# Redesigning a nanobody against a transcriptional repressor

The target, a transcriptional repressor from a candidate division WOR-3 bacterium: MITDLDRIKEMLQKAKIKPTYLRMRLLKYLLEKKNHPTGKMIYQVLKKELPTISLTSIYNNLELFAEKGLVKIILLDPKEIRFDGEKGHHHFFCEKCRKIIDLPIDCSLIKKKKIYGHLIKDWDGYFFGICKDCQND

The starting nanobody, numbered sequentially like the target: QVQLVESGGGLVQVGGSLRLSCVVSGSFAHHDLMGWYRQAPGKRREMVADIFLTVYRRYAGSVKGRFTISRDNAKKTSYLQMNNVKPEDTGVYYCRLWGDSSYWGQGTQVTVSS

Structure prediction before any mutation:
């Protein structure tokens, strides 16, 4: 339990981010919940333990994390911009219920550092369709 | 009441540059998505660029590498820098804000001449 916060502190320090309590709780939430939250969803959860935080401070820290490569911005729906604390995996977007689901697809092409001579520094994969829960209508 | 006012449109020669500005009055948050759209006569309005916060930008394929979107949250302003313009860039350019609702500006005409 203490080692989890110690690991998060080290991740922030490695990214050259001062590890304030808010930043550690924000990154911990993104890594543990894996629910592709909006900034408003994170705010609603964290304000219960940190009642003086603001929605602006949440987005300022999400911006910092994205700038330093700790989170990805998922802009599949302009009405509902989401964040992901994990990198290098495939996402499935359900066009009916609008859920984002992580797919554990192993793709050998993505393991290469160069593809057609292009240096790959990061990647993200997207699939679109109807999730299994929505197919039972 | 939220209003968006575009400026900077006009006549520009092929290969030239133009900078559009969009100022928001009323409610504005830095986490609101801002964008630029355009409409040529007889065509549908199409996305040109959008920007989330100050770090995440998207562009239509037809303008990638030539246009740059940016924003200044303190001034409640979005910018579209148009470089190396082509005749197909001609149209009415609209600013968009995705706040508590979707808001549009009234548009500014850009005309690319040879």
């Amino acid at each position: 339990m203490i080692t989890d916060l110690d690991r998060i502190k080290e991740m922030l320090q490695k990214a050259k981010i001062k590890p304030t309590y808010l930043r550690m709780r924000l990154l911990k939430y993104l890594l543990e919940k894996k629910n592709h939250p909006t900034g408003k969803m994170i705010y609603q959860v964290l304000k219960k333990e940190l009642p003086t935080i603001s929605l602006t401070s949440i987005y300022n820290n999400l911006e910092l994390f994205a700038e330093k490569g700790l989170v990805k911005i998922i802009l599949l729906d302009p009405k509902e911009i989401r964040f992901d604390g994990e990198k290098g995996h495939h996402h499935f977007f359900c066009e009916k219920c609008r859920k984002i689901i992580d797919l554990p697809i192993d793709c050998s092409l993505i393991k290469k550092k160069k593809i057609y001579g292009h240096l790959i520094k990061d990647w993200d994969g997207y699939f679109f369709g109807i999730c299994k829960d929505c197919q039972n209508d | 009441q939220v209003q968006l006012v575009e400026s900077g449109g006009g006549l520009v020669q092929v290969g030239g540059s133009l900078r559009l500005s969009c100022v928001v009055s009323g409610s504005f948050a830095h986490h609101d998505l801002m964008g630029w759209y355009r409409q040529a006569p007889g065509k549908r309005r199409e996305m040109v660029a959008d920007i989330f916060l100050t770090v995440y930008r998207r562009y239509a394929g037809s303008v990638k590498g030539r246009f740059t979107i940016s924003r200044d949250n303190a001034k409640k302003t979005s910018y579209l820098q148009m470089n190396n313009v082509k005749p197909e860039d001609t149209g009415v350019y609209y600013c968009r804000l995705w706040g508590d609702s979707s808001y549009w500006g009234q548009g500014t005409q850009v005309t690319v001449s040879s």

All structures and outcomes here come from computation, not from experiment.

## F52Y + Y56K + R58Y

In the nanobody's CDR2, Phe52 rests against the target's Tyr59, Ile73, Ile81 and Phe83. Tyr56 touches target Ile73 and Leu75, and Arg58 hydrogen-bonds to the Leu75 backbone. Is F52Y + Y56K + R58Y predicted to bind worse than the starting design?

Yes, far worse, with no reliable placement on the target. Burying a hydroxyl at 52 or losing the arginine's bond could be responsible, but the three mutations cannot be separated.

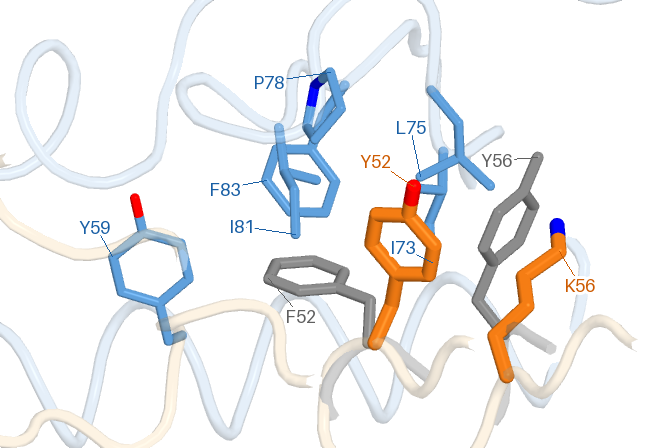
F52Y and Y56K near target Tyr59, Ile73, Leu75, Ile81 and Phe83, with old side chains gray, new ones orange and target residues blue. Only one of the repeated predictions is pictured each time, with dashes for its possible hydrogen bonds; the text counts only contacts that most of the models share.

## H31Y + R57T + W98E

The binder's His31, in CDR1, lies on target Leu55 and Tyr59. Arg57 has no lasting contact, and Trp98, in CDR3, meets target Pro78. Would H31Y + R57T + W98E be a predicted gain or loss for binding?

Neither, so the starting design stays. Tyr31 adds target Thr56 to the old contacts, Thr57 stays clear, and Glu98 touches target Lys79. Binder Asp100 gains a salt bridge to target Lys40, while binder His30 and Leu53 leave target Tyr59. These changes may cancel out.

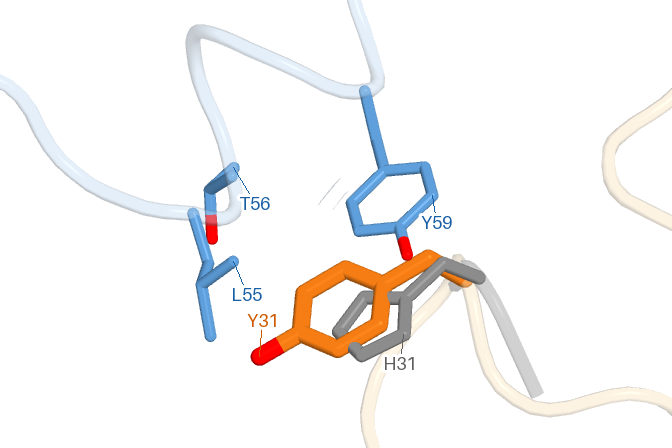
H31Y beside target Leu55, Thr56 and Tyr59.

## Y56M

Binder Tyr56 covers the target's hydrophobic Ile73 and Leu75. Would ordering Y56M give you a better predicted binder?

No, an equivalent one, and it is not kept. Methionine reaches the same two residues, which suggests that this patch needs nonpolar contact but not an aromatic ring.

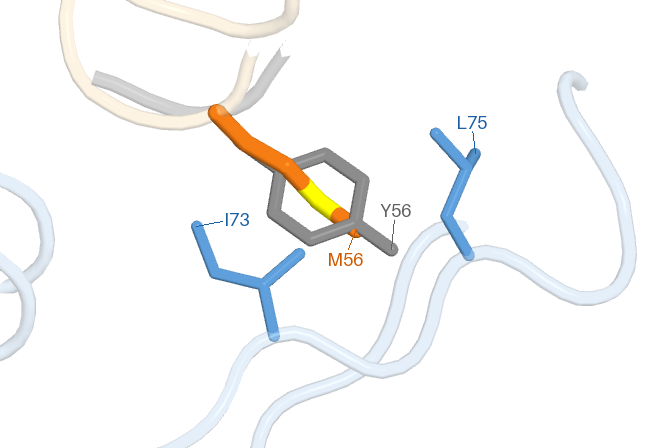
Y56M beside target Ile73 and Leu75.

## D50W + Y56L + W98V

Binder Asp50, in CDR2, only grazes target Leu75. Tyr56 sits on target Ile73 and Leu75, and Trp98 on target Pro78. Is D50W + Y56L + W98V expected to bind worse than the starting design?

No, it is better, and all three mutations carry forward. Trp50 lies against target Leu75 and Pro78, Leu56 keeps the tyrosine's partners, and Val98 touches target Pro78 and Lys79. Binder Asp100 also pairs with target Lys40. Trading a carboxylate for a broad ring plausibly suits this nonpolar stretch of loop, though no mutation can be credited alone.

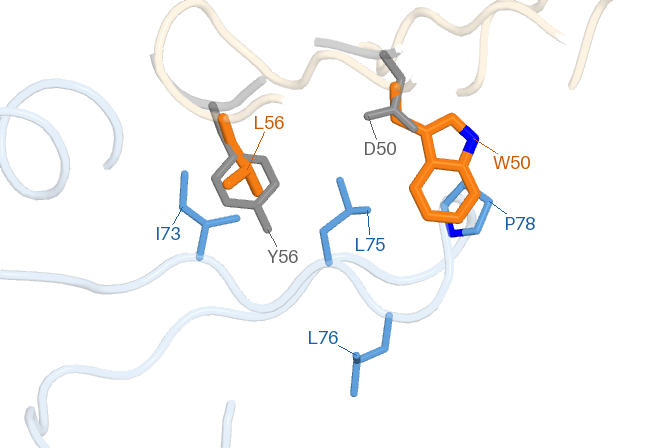
Y56L and D50W with target Ile73, Leu75, Leu76 and Pro78.

## L56E + R58Y + D100E

Binder Leu56 contacts target Ile73 and Leu75, Arg58 bonds to the Leu75 backbone, and Asp100 pairs with target Lys40. Would L56E + R58Y + D100E be a gain or a loss for modelled binding?

A large loss, and no dependable complex emerges. Glutamate at 56 would put a negative charge against hydrophobic side chains, and tyrosine may be unable to reproduce the arginine's bond. Either could contribute, as could the longer acid at 100.

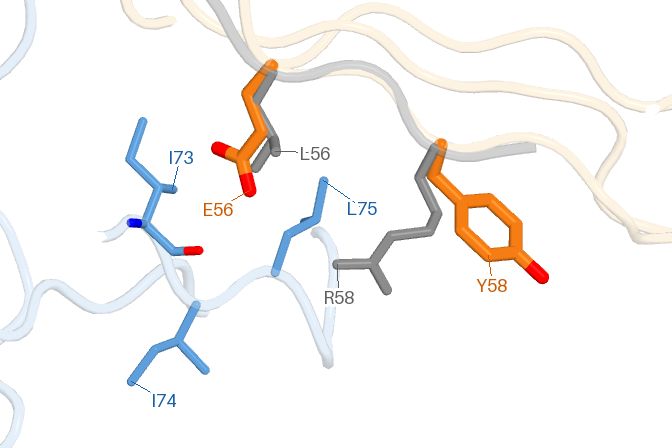
L56E and R58Y, with the variant laid onto the earlier design's pose, near target Ile73, Ile74 and Leu75.

## H31M

The binder's His31 now leans on target Tyr59. Would H31M get you a better predicted binder than the best design so far?

No, a much worse one, whose position on the target is uncertain. Histidine and tyrosine have both been accommodated here, so a flat ring may fit against target Tyr59 better than a flexible chain. That alone hardly explains so large a drop.

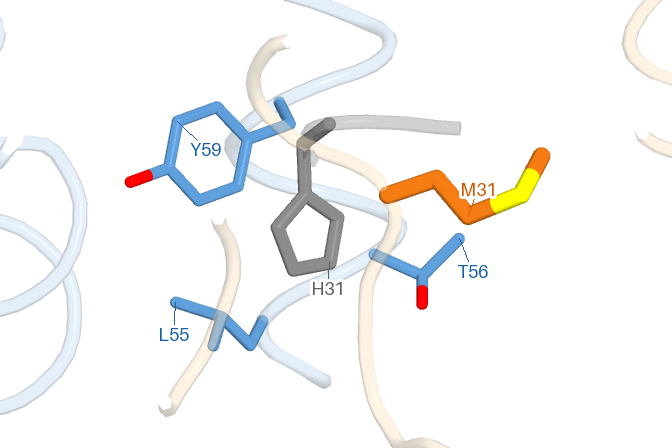
H31M, with the variant laid onto the earlier design's pose, near target Leu55, Thr56 and Tyr59.

## V55T

Binder Val55, in CDR2, rests against Glu67 on a target helix. Threonine keeps its shape but swaps a methyl for a hydroxyl. Is V55T predicted to bind worse than the best design so far?

Yes, far worse. Thr55 hydrogen-bonds to target Glu63 and Glu67, but the nanobody shifts: its Leu33 and Trp50 leave target Pro78, and its Leu56 leaves target Leu75. The new bonds seem to come at the price of more valuable hydrophobic packing.

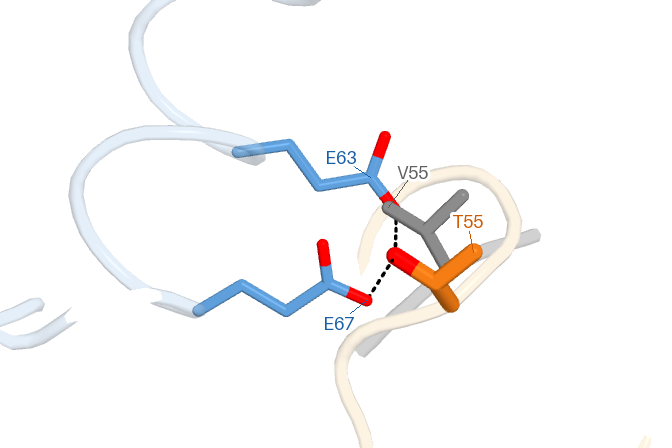
V55T near target Glu63 and Glu67, with the old binder laid onto the new pose.

## L53I

Binder Leu53, also in CDR2, touches target Glu63. Would its isomer, in L53I, be a computed gain or loss for binding?

A large loss. Ile53 touches both Tyr59 and Glu63 of the target, but the nanobody moves again. Its Leu33 and Trp50 lose target Pro78, and its Val55 loses target Glu67. Branching next to the backbone may be enough to change how CDR2 sits.

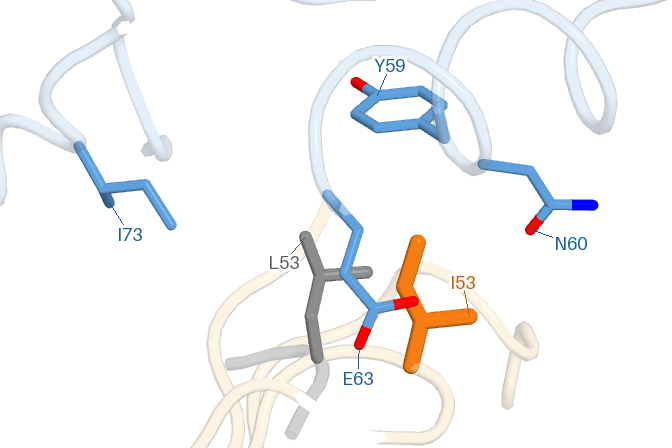
L53I among target Tyr59, Asn60, Glu63 and Ile73.

## H30Y

The binder's His30, in CDR1, hydrogen-bonds to target Asn60. Would ordering H30Y give you a better predicted binder?

No, a worse one. Tyr30 bonds to target Glu63 instead, and binder Val55 picks up contact with that glutamate. The longer side chain probably overshoots Asn60, and its new partner does not seem to compensate.

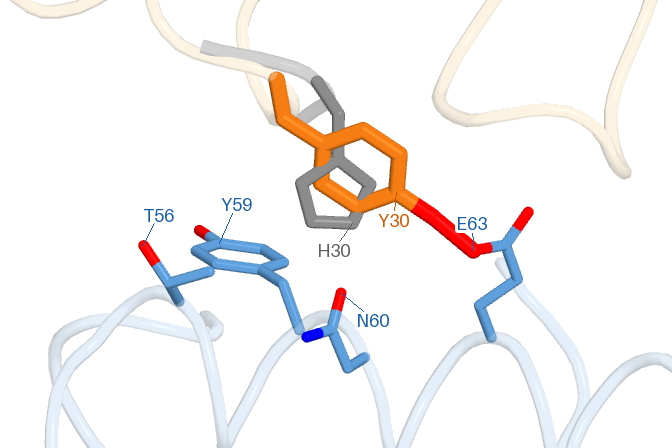
H30Y with target Thr56, Tyr59, Asn60 and Glu63.

## L56K

Binder Leu56 lies across target Ile73 and Leu75. Is L56K expected to bind worse than the best design so far?

No, it is better, and Lys56 carries forward. It keeps both contacts and adds a hydrogen bond to the backbone of target Ile73, while binder Val55 regains target Glu63. Lysine likely does two jobs, its carbon chain covering the hydrophobic patch while its amine reaches a carbonyl. The first design also had Lys56, so its poor result probably reflects the accompanying mutations or the different background.

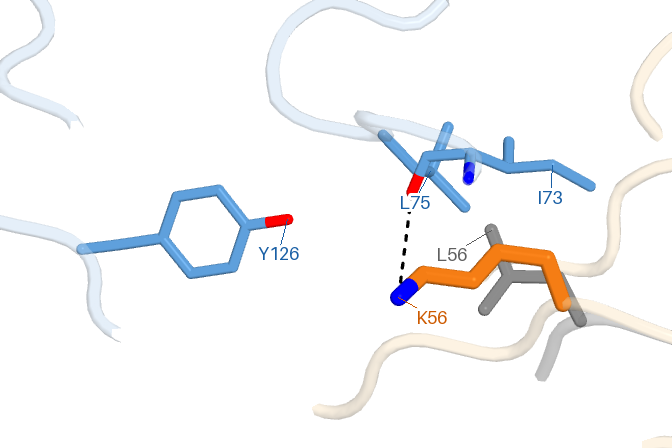
L56K with target Ile73, Leu75 and Tyr126.

## K56N + R58L + R96M

Binder Lys56 and Arg58 bond to the target backbone at Ile73 and Leu75, and Arg58 also touches target Phe128. Arg96, in CDR3, sits near the like-charged target Lys79. Would K56N + R58L + R96M be a predicted gain or loss for binding?

A large loss. Asn56 retains only its contact with target Ile73, Leu58 scarcely reaches target Leu75, and Met96 just brushes target Pro78. Both backbone bonds are gone, which probably outweighs any relief from charge repulsion.

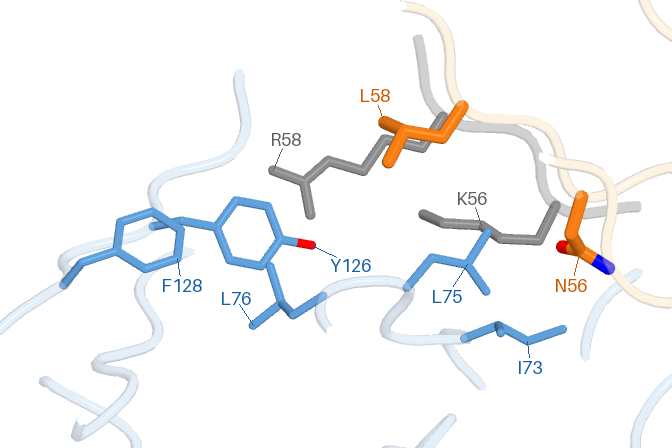
K56N and R58L near target Ile73, Leu75, Leu76, Tyr126 and Phe128.

## H30K + F52Y + L53N

In the best design so far, His30 bonds to target Asn60 and Glu63, Phe52 sits among target Tyr59, Ile73, Ile81 and Phe83, and Leu53 touches Glu63. Would H30K + F52Y + L53N give you a better binder in the prediction?

No, a far worse one, lacking a trustworthy binding position. Both designs containing Tyr52 have now fared this way. That fits a pocket with no place for a hydroxyl, although F52Y never appears alone.

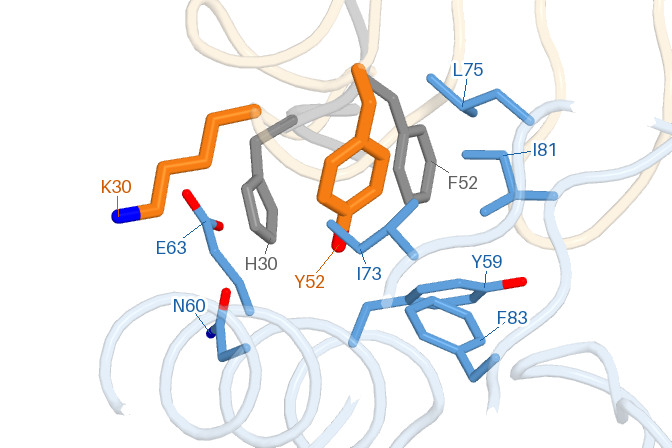
F52Y and H30K near target Tyr59, Asn60, Glu63, Ile73, Ile81 and Phe83.

## W50K

Binder Trp50 spreads over Leu75, Leu76 and Pro78 in the target's loop. Is W50K predicted to bind worse than the best design so far?

Yes, far worse, and the nanobody finds no convincing placement. A slender, charged chain presumably cannot replace the ring's nonpolar surface. The starting design docked with aspartate here, so lysine's length or positive charge may do additional harm.

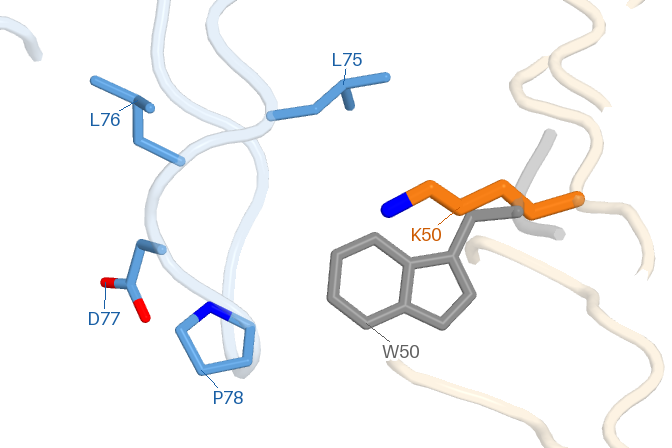
W50K beside target Leu75, Leu76, Asp77 and Pro78.

## L33P + V55P + R57T

Binder Leu33, in CDR1, nestles against target Leu75, Pro78 and Ile81. Val55 touches target Glu63 and Glu67, while Arg57 skims target Leu75. Would L33P + V55P + R57T be a gain or a loss for modelled binding?

A large loss, with no credible docked structure. Proline restricts the backbone and removes its amide hydrogen, so two of them could distort the binding loops. R57T, present earlier in a neutral design, is the less likely cause.

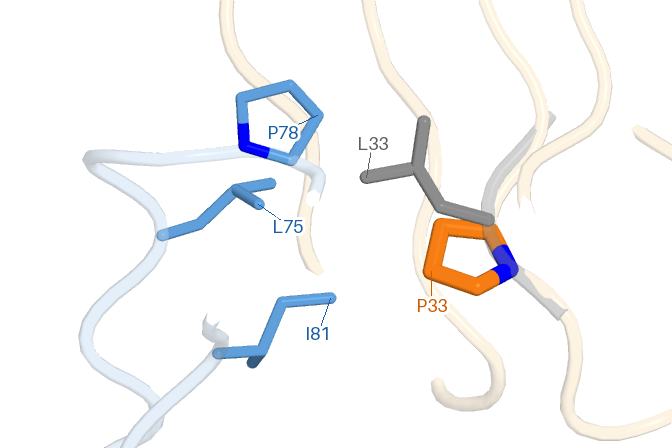
L33P, with the variant laid onto the earlier design's pose, near target Leu75, Pro78 and Ile81.

## L33W + W50F + V55H

Binder Leu33 and Trp50 share the target's Leu75 and Pro78, and Val55 meets its Glu63 and Glu67. Would ordering L33W + W50F + V55H give you a better predicted binder?

No, a much worse one, for which the arrangement remains unresolved. Larger side chains at 33 and 55 may crowd the interface, while phenylalanine at 50 would cover less of the target's loop. Their separate effects are unknown.

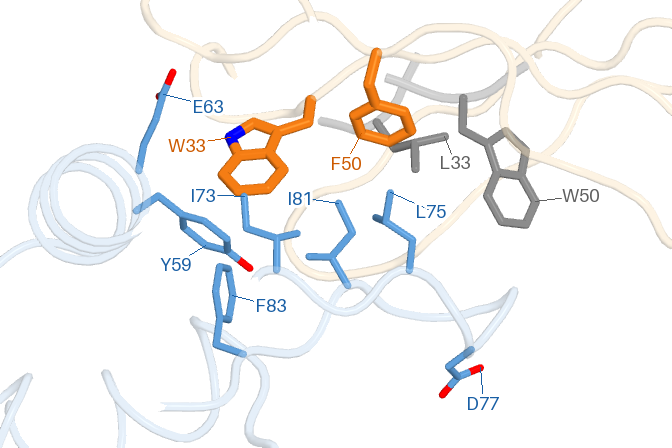
L33W and W50F near target Tyr59, Ile73, Leu75, Asp77, Ile81 and Phe83.

## H30F + H31W + W50D

Binder His30 bonds to target Asn60 and Glu63, His31 rests on target Tyr59, and Trp50 covers target Leu75, Leu76 and Pro78. Is H30F + H31W + W50D expected to bind worse than the best design so far?

Yes, far worse, with no well-defined complex. Phenylalanine cannot make histidine's hydrogen bonds, tryptophan may be too bulky at 31, and aspartate gives up the nonpolar surface at 50. Any of these could matter.

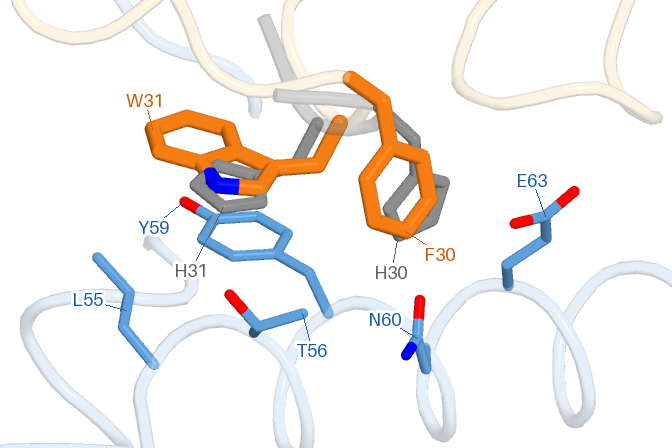
H30F and H31W near target Leu55, Thr56, Tyr59, Asn60 and Glu63.

## H31G

Binder His31 contacts target Tyr59, and glycine would remove its side chain altogether. Would H31G be a computed gain or loss for binding?

A loss. Gly31 hardly meets target Tyr59, although binder Leu53 now does, and binder Lys56 gains a salt bridge to target Asp124. The ring seems useful. Yet glycine costs less than methionine did, so an ill-fitting side chain may be worse than none.

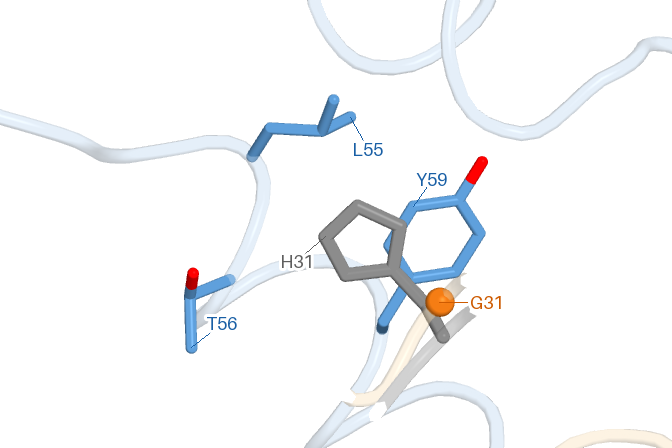
H31G beside target Leu55, Thr56 and Tyr59.

## R58N

Binder Arg58 bonds to the backbone of target Leu75 and lies against that residue and target Phe128. Would R58N get you a better predicted binder?

No, a far worse one. Asn58 holds no lasting contact with the target. Binder Lys56 also loses its bond to target Ile73, and binder Trp50 leaves target Leu76. Asparagine is probably too short, and arginine may help position its neighbours as well.

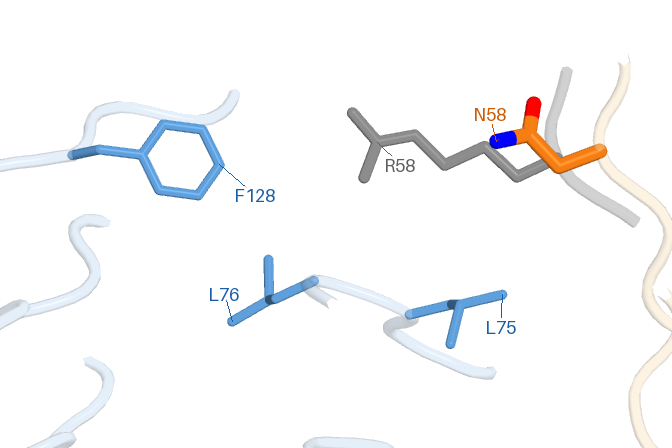
R58N near target Leu75, Leu76 and Phe128.

## The resulting nanobody

The best design overall differs from the start by D50W + Y56K + W98V. It is predicted to bind far better, with moderate confidence in the modelled interface.

Its sequence: QVQLVESGGGLVQVGGSLRLSCVVSGSFAHHDLMGWYRQAPGKRREMVAWIFLTVKRRYAGSVKGRFTISRDNAKKTSYLQMNNVKPEDTGVYYCRLVGDSSYWGQGTQVTVSS

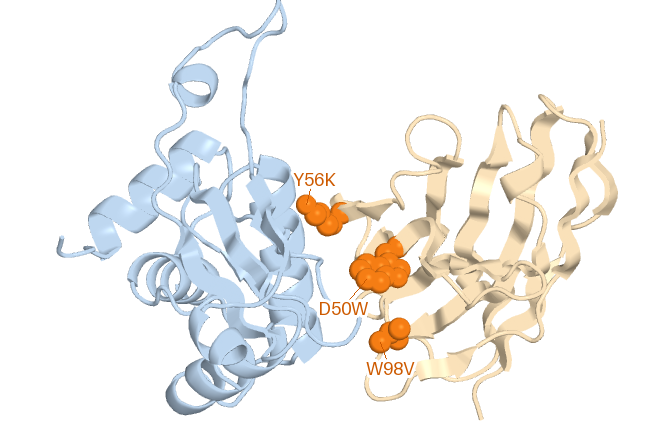
The whole final complex, with the target pale blue, the binder pale orange and the side chains that differ from the start as orange spheres.

## What this target wants from a binder

The predictions favor nonpolar coverage of the target's strand and loop from Ile73 to Phe83, supplied by binder Leu33, Trp50 and Phe52. Beside these, they favor long, positively charged side chains, Lys56 and Arg58, that pack on the target and hydrogen-bond to its backbone at Ile73 and Leu75.

Along the target helix bearing Tyr59, Asn60, Glu63 and Glu67, they favor the original binder residues: His30 and Thr54 for hydrogen bonds, a modest ring at 31, and the exact shapes of Leu53 and Val55. In CDR3, Val98 touches target Pro78 and Lys79 and Asp100 pairs with target Lys40, though neither is tested alone.

The predictions argue against lysine at binder position 50, a short side chain at 58, methionine or glycine at 31 and tyrosine at 30. Tyrosine at 52 and prolines at 33 and 55 are suspect, but only on evidence from combined mutations. Even conservative swaps at 53 and 55 are disfavored, apparently because their new contacts with the helix come with a shift that costs packing on the target's loop.